This is about binders to the DUF5606 domain-containing protein from Cytophagales.

Target sequence: MDYSDIASVAGKGGLFKIVKPTRTGVILESLDDKKQKLVASATQRISVLSDISIYTTNQEGSTPLEDVFRKINKEFDDDLGVTATSEPDELKAFLKHILPDYDEQRVYVSDIKKVVNWYNALRENAPELLKEKKEDKKKEKKEPKEQKSKKTEKSE

Starting binder, a 92-residue minibinder: SQAEENEARIIEHLDAFADEHADYINENAENLDLDDFKRRVGRSGRDLVDMMARRYGEPKARLERMVGAVAEGLIALAEEVIEEEEAKRAAQ

Predicted starting complex, target first:
Amino acid sequence: MDYSDIASVAGKGGLFKIVKPTRTGVILESLDDKKQKLVASATQRISVLSDISIYTTNQEGSTPLEDVFRKINKEFDDDLGVTATSEPDELKAFLKHILPDYDEQRVYVSDIKKVVNWYNALRENAPELLKEKKEDKKKEKKEPKEQKSKKTEKSE
Amino acid sequence: SQAEENEARIIEHLDAFADEHADYINENAENLDLDDFKRRVGRSGRDLVDMMARRYGEPKARLERMVGAVAEGLIALAEEVIEEEEAKRAAQ
Repeated sequence: MDYSDIASVAGKGGLFKIVKPTRTGVILESLDDKKQKLVASATQRISVLSDISIYTTNQEGSTPLEDVFRKINKEFDDDLGVTATSEPDELKAFLKHILPDYDEQRVYVSDIKKVVNWYNALRENAPELLKEKKEDKKKEKKEPKEQKSKKTEKSE
Repeated sequence: SQAEENEARIIEHLDAFADEHADYINENAENLDLDDFKRRVGRSGRDLVDMMARRYGEPKARLERMVGAVAEGLIALAEEVIEEEEAKRAAQ
């Protein structure tokens, strides 16, 4: 399982694992202890986590969300010091610590709340995604190339 | 406009219809009967179409297509859940 198997659904909280496509939509499973199945139709907006990035002011212009999650896990693991209900200034300080170059004019507090909530969901339900790598000995160094993935940020 | 408000209400009803039956599937996964579920969704869907046609004045044929697409997805979901339950029992 990787970040292309995980999605968010507009209007629904939390994260979902993509199970399989159907003729009229996609079957999902909630990424929580209930593991409830649901179907998302073509009229619902689904955002795959591998396509999401956080705006930055550096030359790359953004950082992939999965890299942000791995940075959070490397430094904090299970104690972030903030929750989604923390004061706005605390949430901004948290993200500034993880991503000093994040674009404060484009990234809203509501986006930071989503990052915190999604991190906790991954930590509880798919912690393998938060590690830098599998315990594989792939030692290639062909990086880093600029990624021009779509930059998305919800402000609602 | 009234047309935009009606459309939003119709979408809300479709979402509630989908959620109600997805909840039923999840709550009854171990004993889900596909033919019974198809009849349940069909009856519920026809009632929904009739109610919305009466309340919002929308063409019944259009509402049938909208509800039918949601019902098709729910049936596919039921099939997936049934297949998963069978696989769990075979692994035990």

Structures and outcomes alike are computed, not measured: each binding change reflects how a structure prediction model scores that variant's interface.

### Step 1: E72F, E80K and E83W

With E72F, E80K and E83W made together, the binder is predicted to bind more weakly, so the starting design stays the running best. All three positions are on the binder's helix 3. Before the change, E72 forms a salt bridge with the target's R23 and packs against R23 and T24. E80 forms a salt bridge with the target's K20 and also packs on I27, while E83 has no steady contact. Afterwards the model can't place any of the three new side chains with confidence. A likely factor is charge: F72 can't pair with R23, and K80 brings a positive charge towards K20, which is also positive. The three mutations come as a set, so their shares can't be separated.

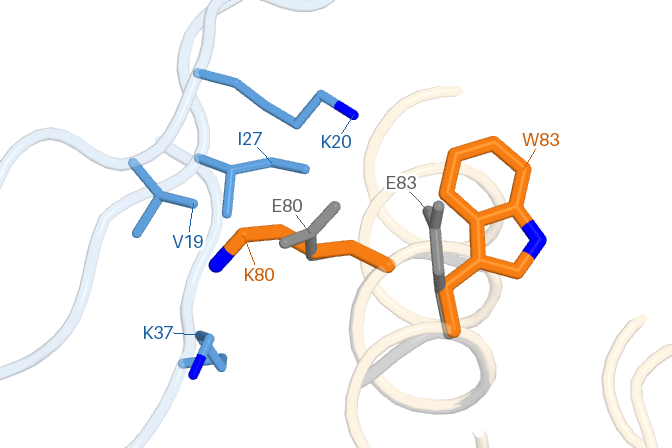
Close-up of E80K and E83W laid onto the earlier design's pose, with the old side chains gray, the new ones orange and the target's V19, K20, I27 and K37 blue. These views use one predicted model apiece and draw its polar contacts as dashes; the text counts only contacts that most of the models share.

### Step 2: V81W

V81W, a single mutation on helix 3, is predicted to bind more weakly than the running best and isn't kept. V81 is a modest nonpolar side chain that packs on the target's K37. Tryptophan is far larger, and its position in the model is uncertain, so there is no dependable new contact to set against the lost one. My inference is that this spot has trouble taking in so much bulk.

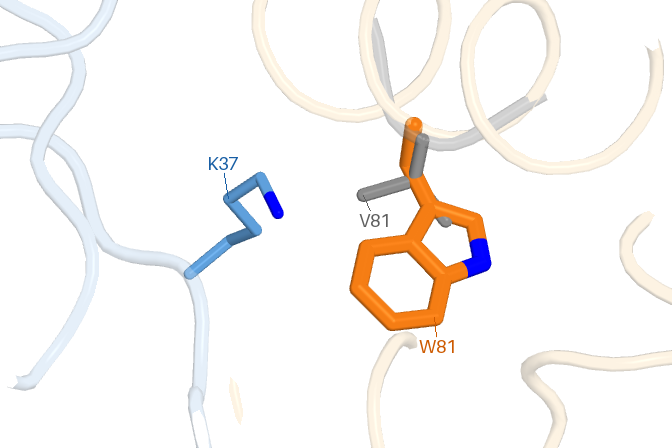
Close-up of V81W laid onto the earlier design's pose, with the target's K37.

### Step 3: A22Y, N26W and E83K

For the trio A22Y, N26W and E83K, predicted affinity decreases, and the running best is still the starting design. A22 and N26 are on helix 1. A22 only grazes the target's K37, but N26 does real work: its side chain hydrogen-bonds to the backbone of K37 and packs on Q36 and K37. E83, on helix 3, has no steady contact to lose. None of the replacements settles into a trustworthy position. The loss of N26 may well matter, since tryptophan replaces a compact polar amide with a large, mostly nonpolar ring system. This step doesn't isolate it, though.

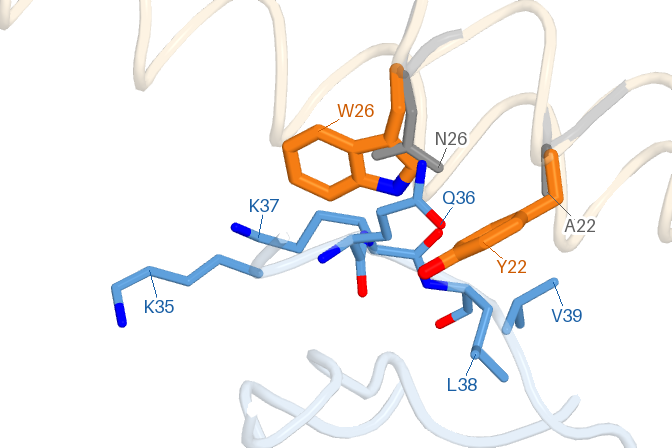
Close-up of A22Y and N26W laid onto the earlier design's pose, with the target's K35, Q36, K37, L38 and V39.

### Step 4: E80L

E80L is predicted to bind much more tightly, and it becomes the running best. This is the helix 3 position that step 1 changed to lysine. E80 splits its attention between a salt bridge to the target's K20 and packing on I27. L80 gives up the salt bridge and keeps the packing on I27, and nearby V81 loses its contact with K37. On a simple count of contacts that looks like a loss, so the contacts don't fully explain the size of the gain. The plausible reason is polarity: a nonpolar leucine is a better neighbor for isoleucine than a charged glutamate is.

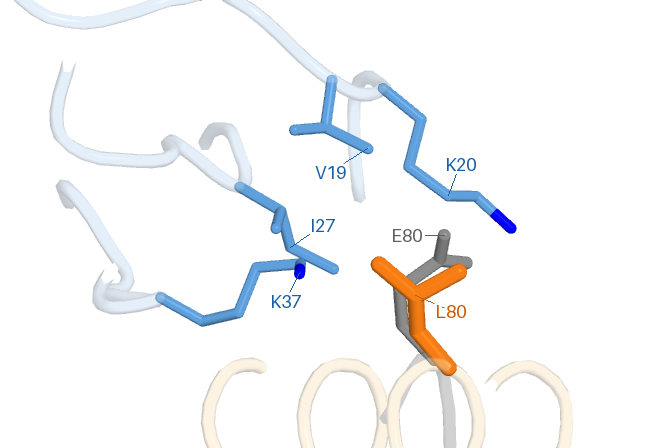
Close-up of E80L with the target's V19, K20, I27 and K37.

### Step 5: L80I

L80I swaps one nonpolar side chain for another of the same size, yet it is predicted to bind far more weakly. L80 stays. Where leucine packs on the target's I27, isoleucine makes only loose contact with K20, I27 and K37. E72, two turns earlier on helix 3, also loses its packing on T24. Since polarity and size hardly change, the difference probably lies in side-chain shape: isoleucine branches closer to the backbone. Being greasy isn't enough at position 80.

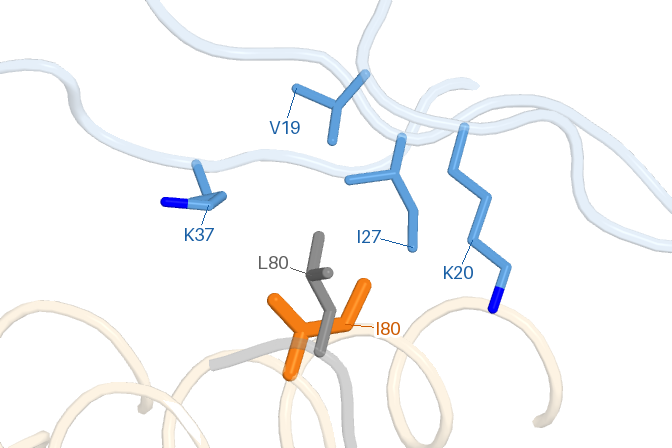
Close-up of L80I with the target's V19, K20, I27 and K37.

### Step 6: E72K

With E72K, predicted affinity drops sharply, and the running best is unchanged. E72 pairs with the target's R23 and packs on T24. K72 still packs on T24, but the salt bridge is gone. The inference here is straightforward: lysine and arginine are both positive, so an attraction becomes a repulsion. Unlike step 1, this step tests position 72 alone.

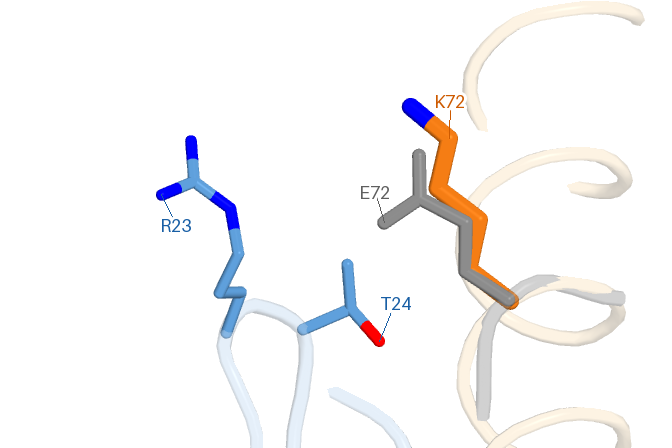
Close-up of E72K with the target's R23 and T24.

### Step 7: G73W

G73W is predicted to bind more tightly, a plain gain, and it is carried forward. G73 is on helix 3 and, having no side chain, makes only slight contact with the target's T24 and V39. W73 packs across T24, G25, V39, A40 and S41 and hydrogen-bonds to T24. Over on helix 1, D15 and D19 both pick up salt bridges with the target's R45. There are costs as well: A69 loses its packing on T24 and its backbone hydrogen bond to it, and E72 loses its salt bridge with R23. The likely benefit is simply that a large side chain now covers a surface that glycine leaves bare.

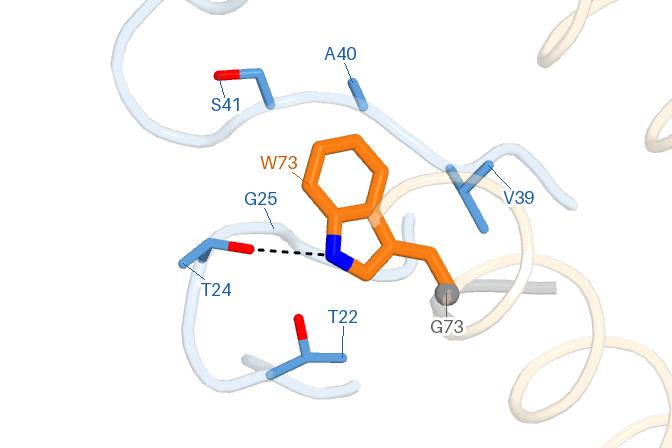
Close-up of G73W with the target's T22, T24, G25, V39, A40 and S41.

### Step 8: D15H

D15H on its own is predicted to bind far more weakly than the running best, so D15 is retained. In the running best, D15 packs on the target's R45 and forms a salt bridge with it. The model doesn't settle on a position for H15. Histidine lacks aspartate's negative charge, so losing the attraction to R45 is a reasonable explanation, at least with W73 in place.

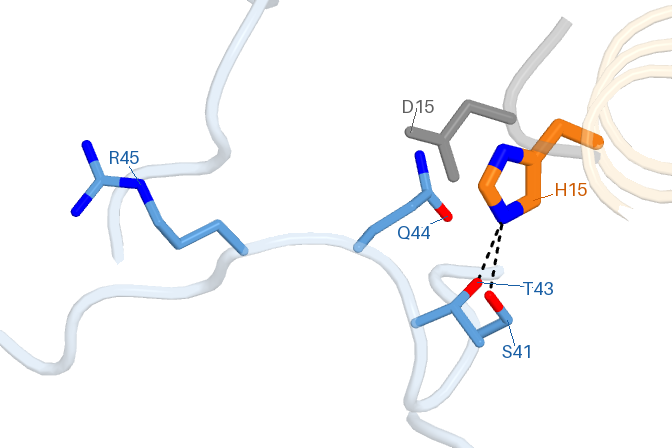
Close-up of D15H with the target's S41, T43, Q44 and R45.

### Step 9: L77Y

L77Y, on helix 3, also brings a large predicted loss of affinity and is dropped. L77 packs on the target's I27, K37 and V39, which puts it at the center of the nonpolar contact. Y77 has no reliable placement there. Tyrosine is bulkier and carries a polar hydroxyl, and either property could make it a poor substitute in this spot.

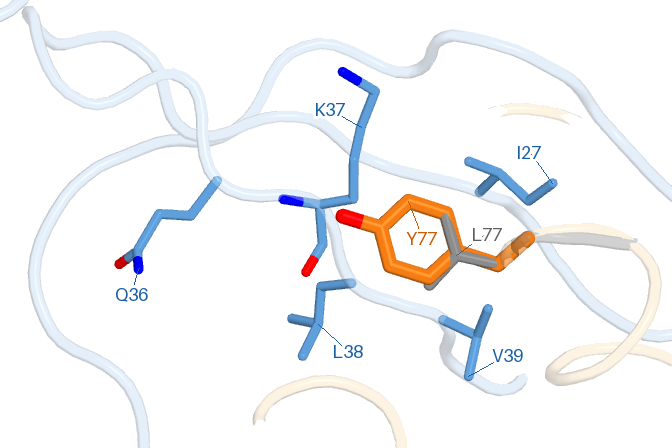
Close-up of L77Y laid onto the earlier design's pose, with the target's I27, Q36, K37, L38 and V39.

### Step 10: D15S, D19N and L77N

The combination D15S, D19N and L77N is predicted to bind far more weakly, and the running best stands. On helix 1, the two aspartates lose their charge: D15 had been paired with the target's R45, and D19 with both K12 and R45. On helix 3, L77 gives up its packing on I27, K37 and V39 for a polar asparagine. No new side chain is placed confidently. Lost charge pairing and a polar group among nonpolar neighbors could both contribute, in proportions this step can't show.

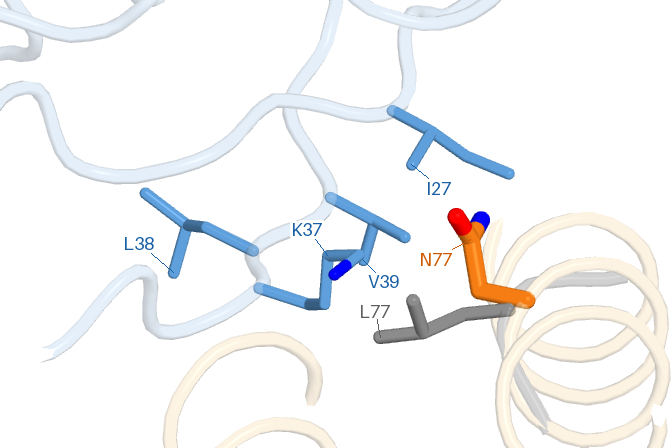
Close-up of L77N laid onto the earlier design's pose, with the target's I27, K37, L38 and V39.

### Step 11: D15Q, A69V and L80A

D15Q, A69V and L80A together cause another large decrease in predicted affinity, and none is kept. D15 loses its charge and with it the salt bridge to the target's R45. A69 touches T24 only lightly to begin with. L80 shrinks to alanine, which has much less surface to offer I27. All three new side chains are poorly defined in the model, and the blame can't be divided among them.

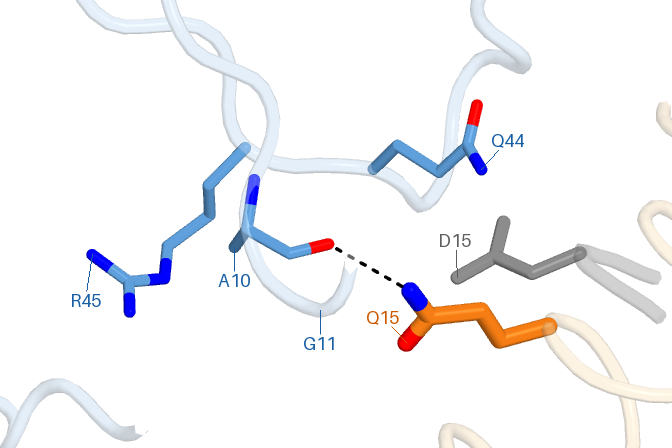
Close-up of D15Q with the target's A10, G11, Q44 and R45.

### Step 12: A76S

A76S is about as small as a mutation gets, yet it is predicted to bind far more weakly. A76 stays. It sits on helix 3 and makes only light contact with the target's I27, and S76 isn't placed with confidence. Serine adds a polar hydroxyl beside a nonpolar residue, which may be unfavorable, but so slight a contact doesn't account for so large a drop.

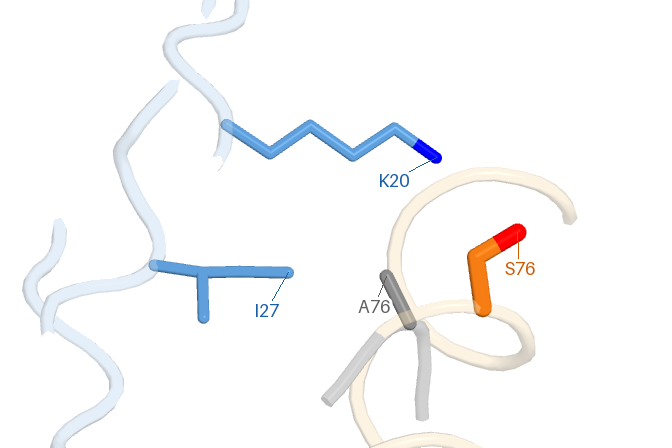
Close-up of A76S with the target's K20 and I27.

### Step 13: D15H, D50E and W73L

The set D15H, D50E and W73L is predicted to bind more tightly, a plain improvement, and becomes the running best. H15 now hydrogen-bonds to both the side chain and the backbone of the target's T43, and packs on Q44. L73 packs on T22, G25, V39 and S41, giving up tryptophan's hydrogen bond to T24. E50, on helix 2, has no steady contact, just like D50 before it. Elsewhere, I11 gains packing on T43, A69 regains its packing on T24 and its backbone hydrogen bond to it, and D19 keeps K12 but loses R45. D15H alone did badly beside W73 in step 8, so the effect of H15 appears to depend on its companions. Which of them matters isn't resolved.

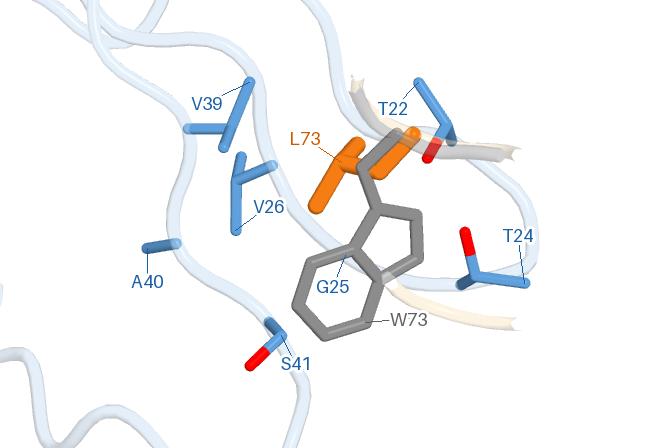
Close-up of W73L with the target's T22, T24, G25, V26, V39, A40 and S41.

### Step 14: D19S

D19S is predicted to bind far more weakly, so D19 remains. On helix 1, D19 forms a salt bridge with the target's K12. S19 still reaches K12, but only through a hydrogen bond, and L77 gains packing on L38. The probable reason is charge: a neutral serine attracts a lysine less strongly than aspartate does.

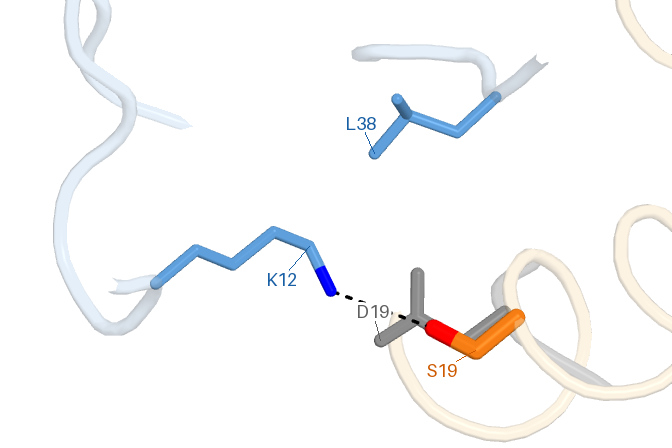
Close-up of D19S with the target's K12 and L38.

### Step 15: L14Y, D19L and A76S

For L14Y, D19L and A76S together, predicted affinity decreases, and the running best is unchanged. L19 loses the salt bridge to the target's K12 and only brushes L38. Y14, on helix 1, has no steady contact, as with L14. S76 keeps the same light touch on T22 and I27 that A76 has. Losing the charge pair at 19 is the clearest change, and it agrees with step 14, though the group doesn't prove it.

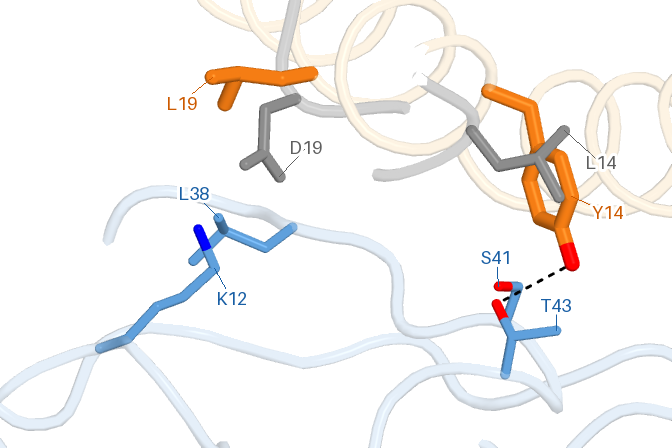
Close-up of D19L and L14Y with the target's K12, L38, S41 and T43.

### Step 16: A22I

A22I is predicted to bind far more weakly, despite making more contact of its own. A22 lightly touches the target's K37 and L38, whereas I22 packs on L38 and V39. One turn along helix 1, however, N26 loses its hydrogen bond to Q36 and its packing there. The bigger side chain may disturb that neighboring polar contact.

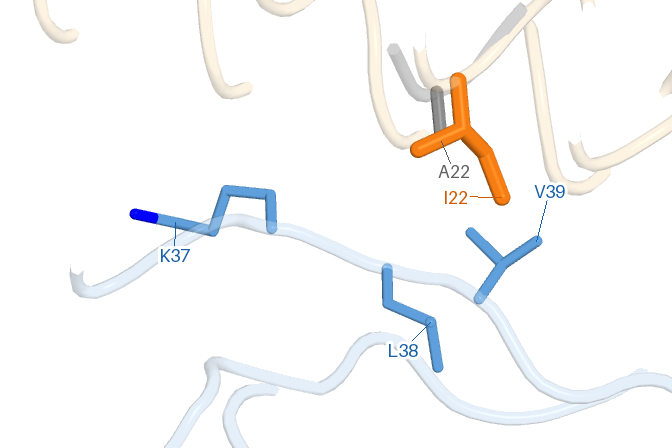
Close-up of A22I with the target's K37, L38 and V39.

### Where it ends up

The overall best is the step 13 design, which differs from the start by D15H, D50E, G73L and E80L. It is predicted to bind far more tightly than the starting design.

Final binder: SQAEENEARIIEHLHAFADEHADYINENAENLDLDDFKRRVGRSGRDLVEMMARRYGEPKARLERMVGAVAELLIALAELVIEEEEAKRAAQ

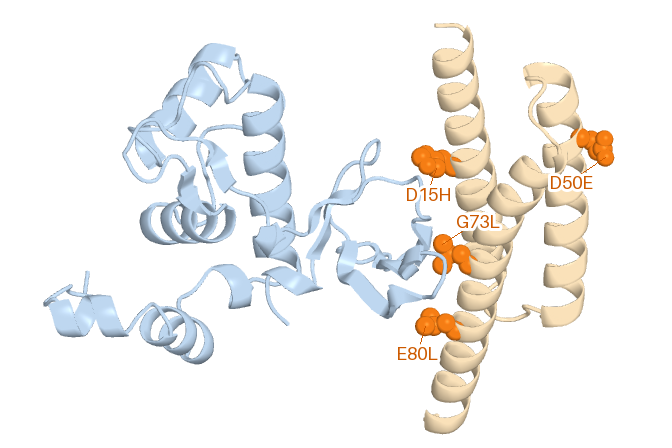
The whole final complex, with the target pale blue, the binder pale orange and the side chains that differ from the start shown as orange spheres.

### What this target wants from a binder

The predictions favor a nonpolar stripe on helix 3, facing the target's T22, G25, I27, V39 and the nonpolar part of K37. Leucine is the best residue tried at 77 and 80. L80 isn't among the firm contacts of the final model, but isoleucine in its place did far worse in step 5. Position 73 gains from a side chain with real bulk: tryptophan beat glycine, and leucine did well as part of a set. Position 76 seems to want plain alanine.

Around that stripe, charge should complement the target. The predictions favor a negative residue at 72 for R23 and at 19 for K12. E84 pairs with K37 in the final model too, but it was never varied. N26 makes polar contacts with Q36 and K37 and looks worth keeping, though its only direct replacement came in a group. Position 15 depends on context: aspartate suited the W73 background, while histidine worked alongside L73 and E50.

What to avoid, on these predictions, is positive charge facing R23, polar or oversized replacements at 77, tryptophan at 81, and extra bulk at 22, even when it adds contacts of its own.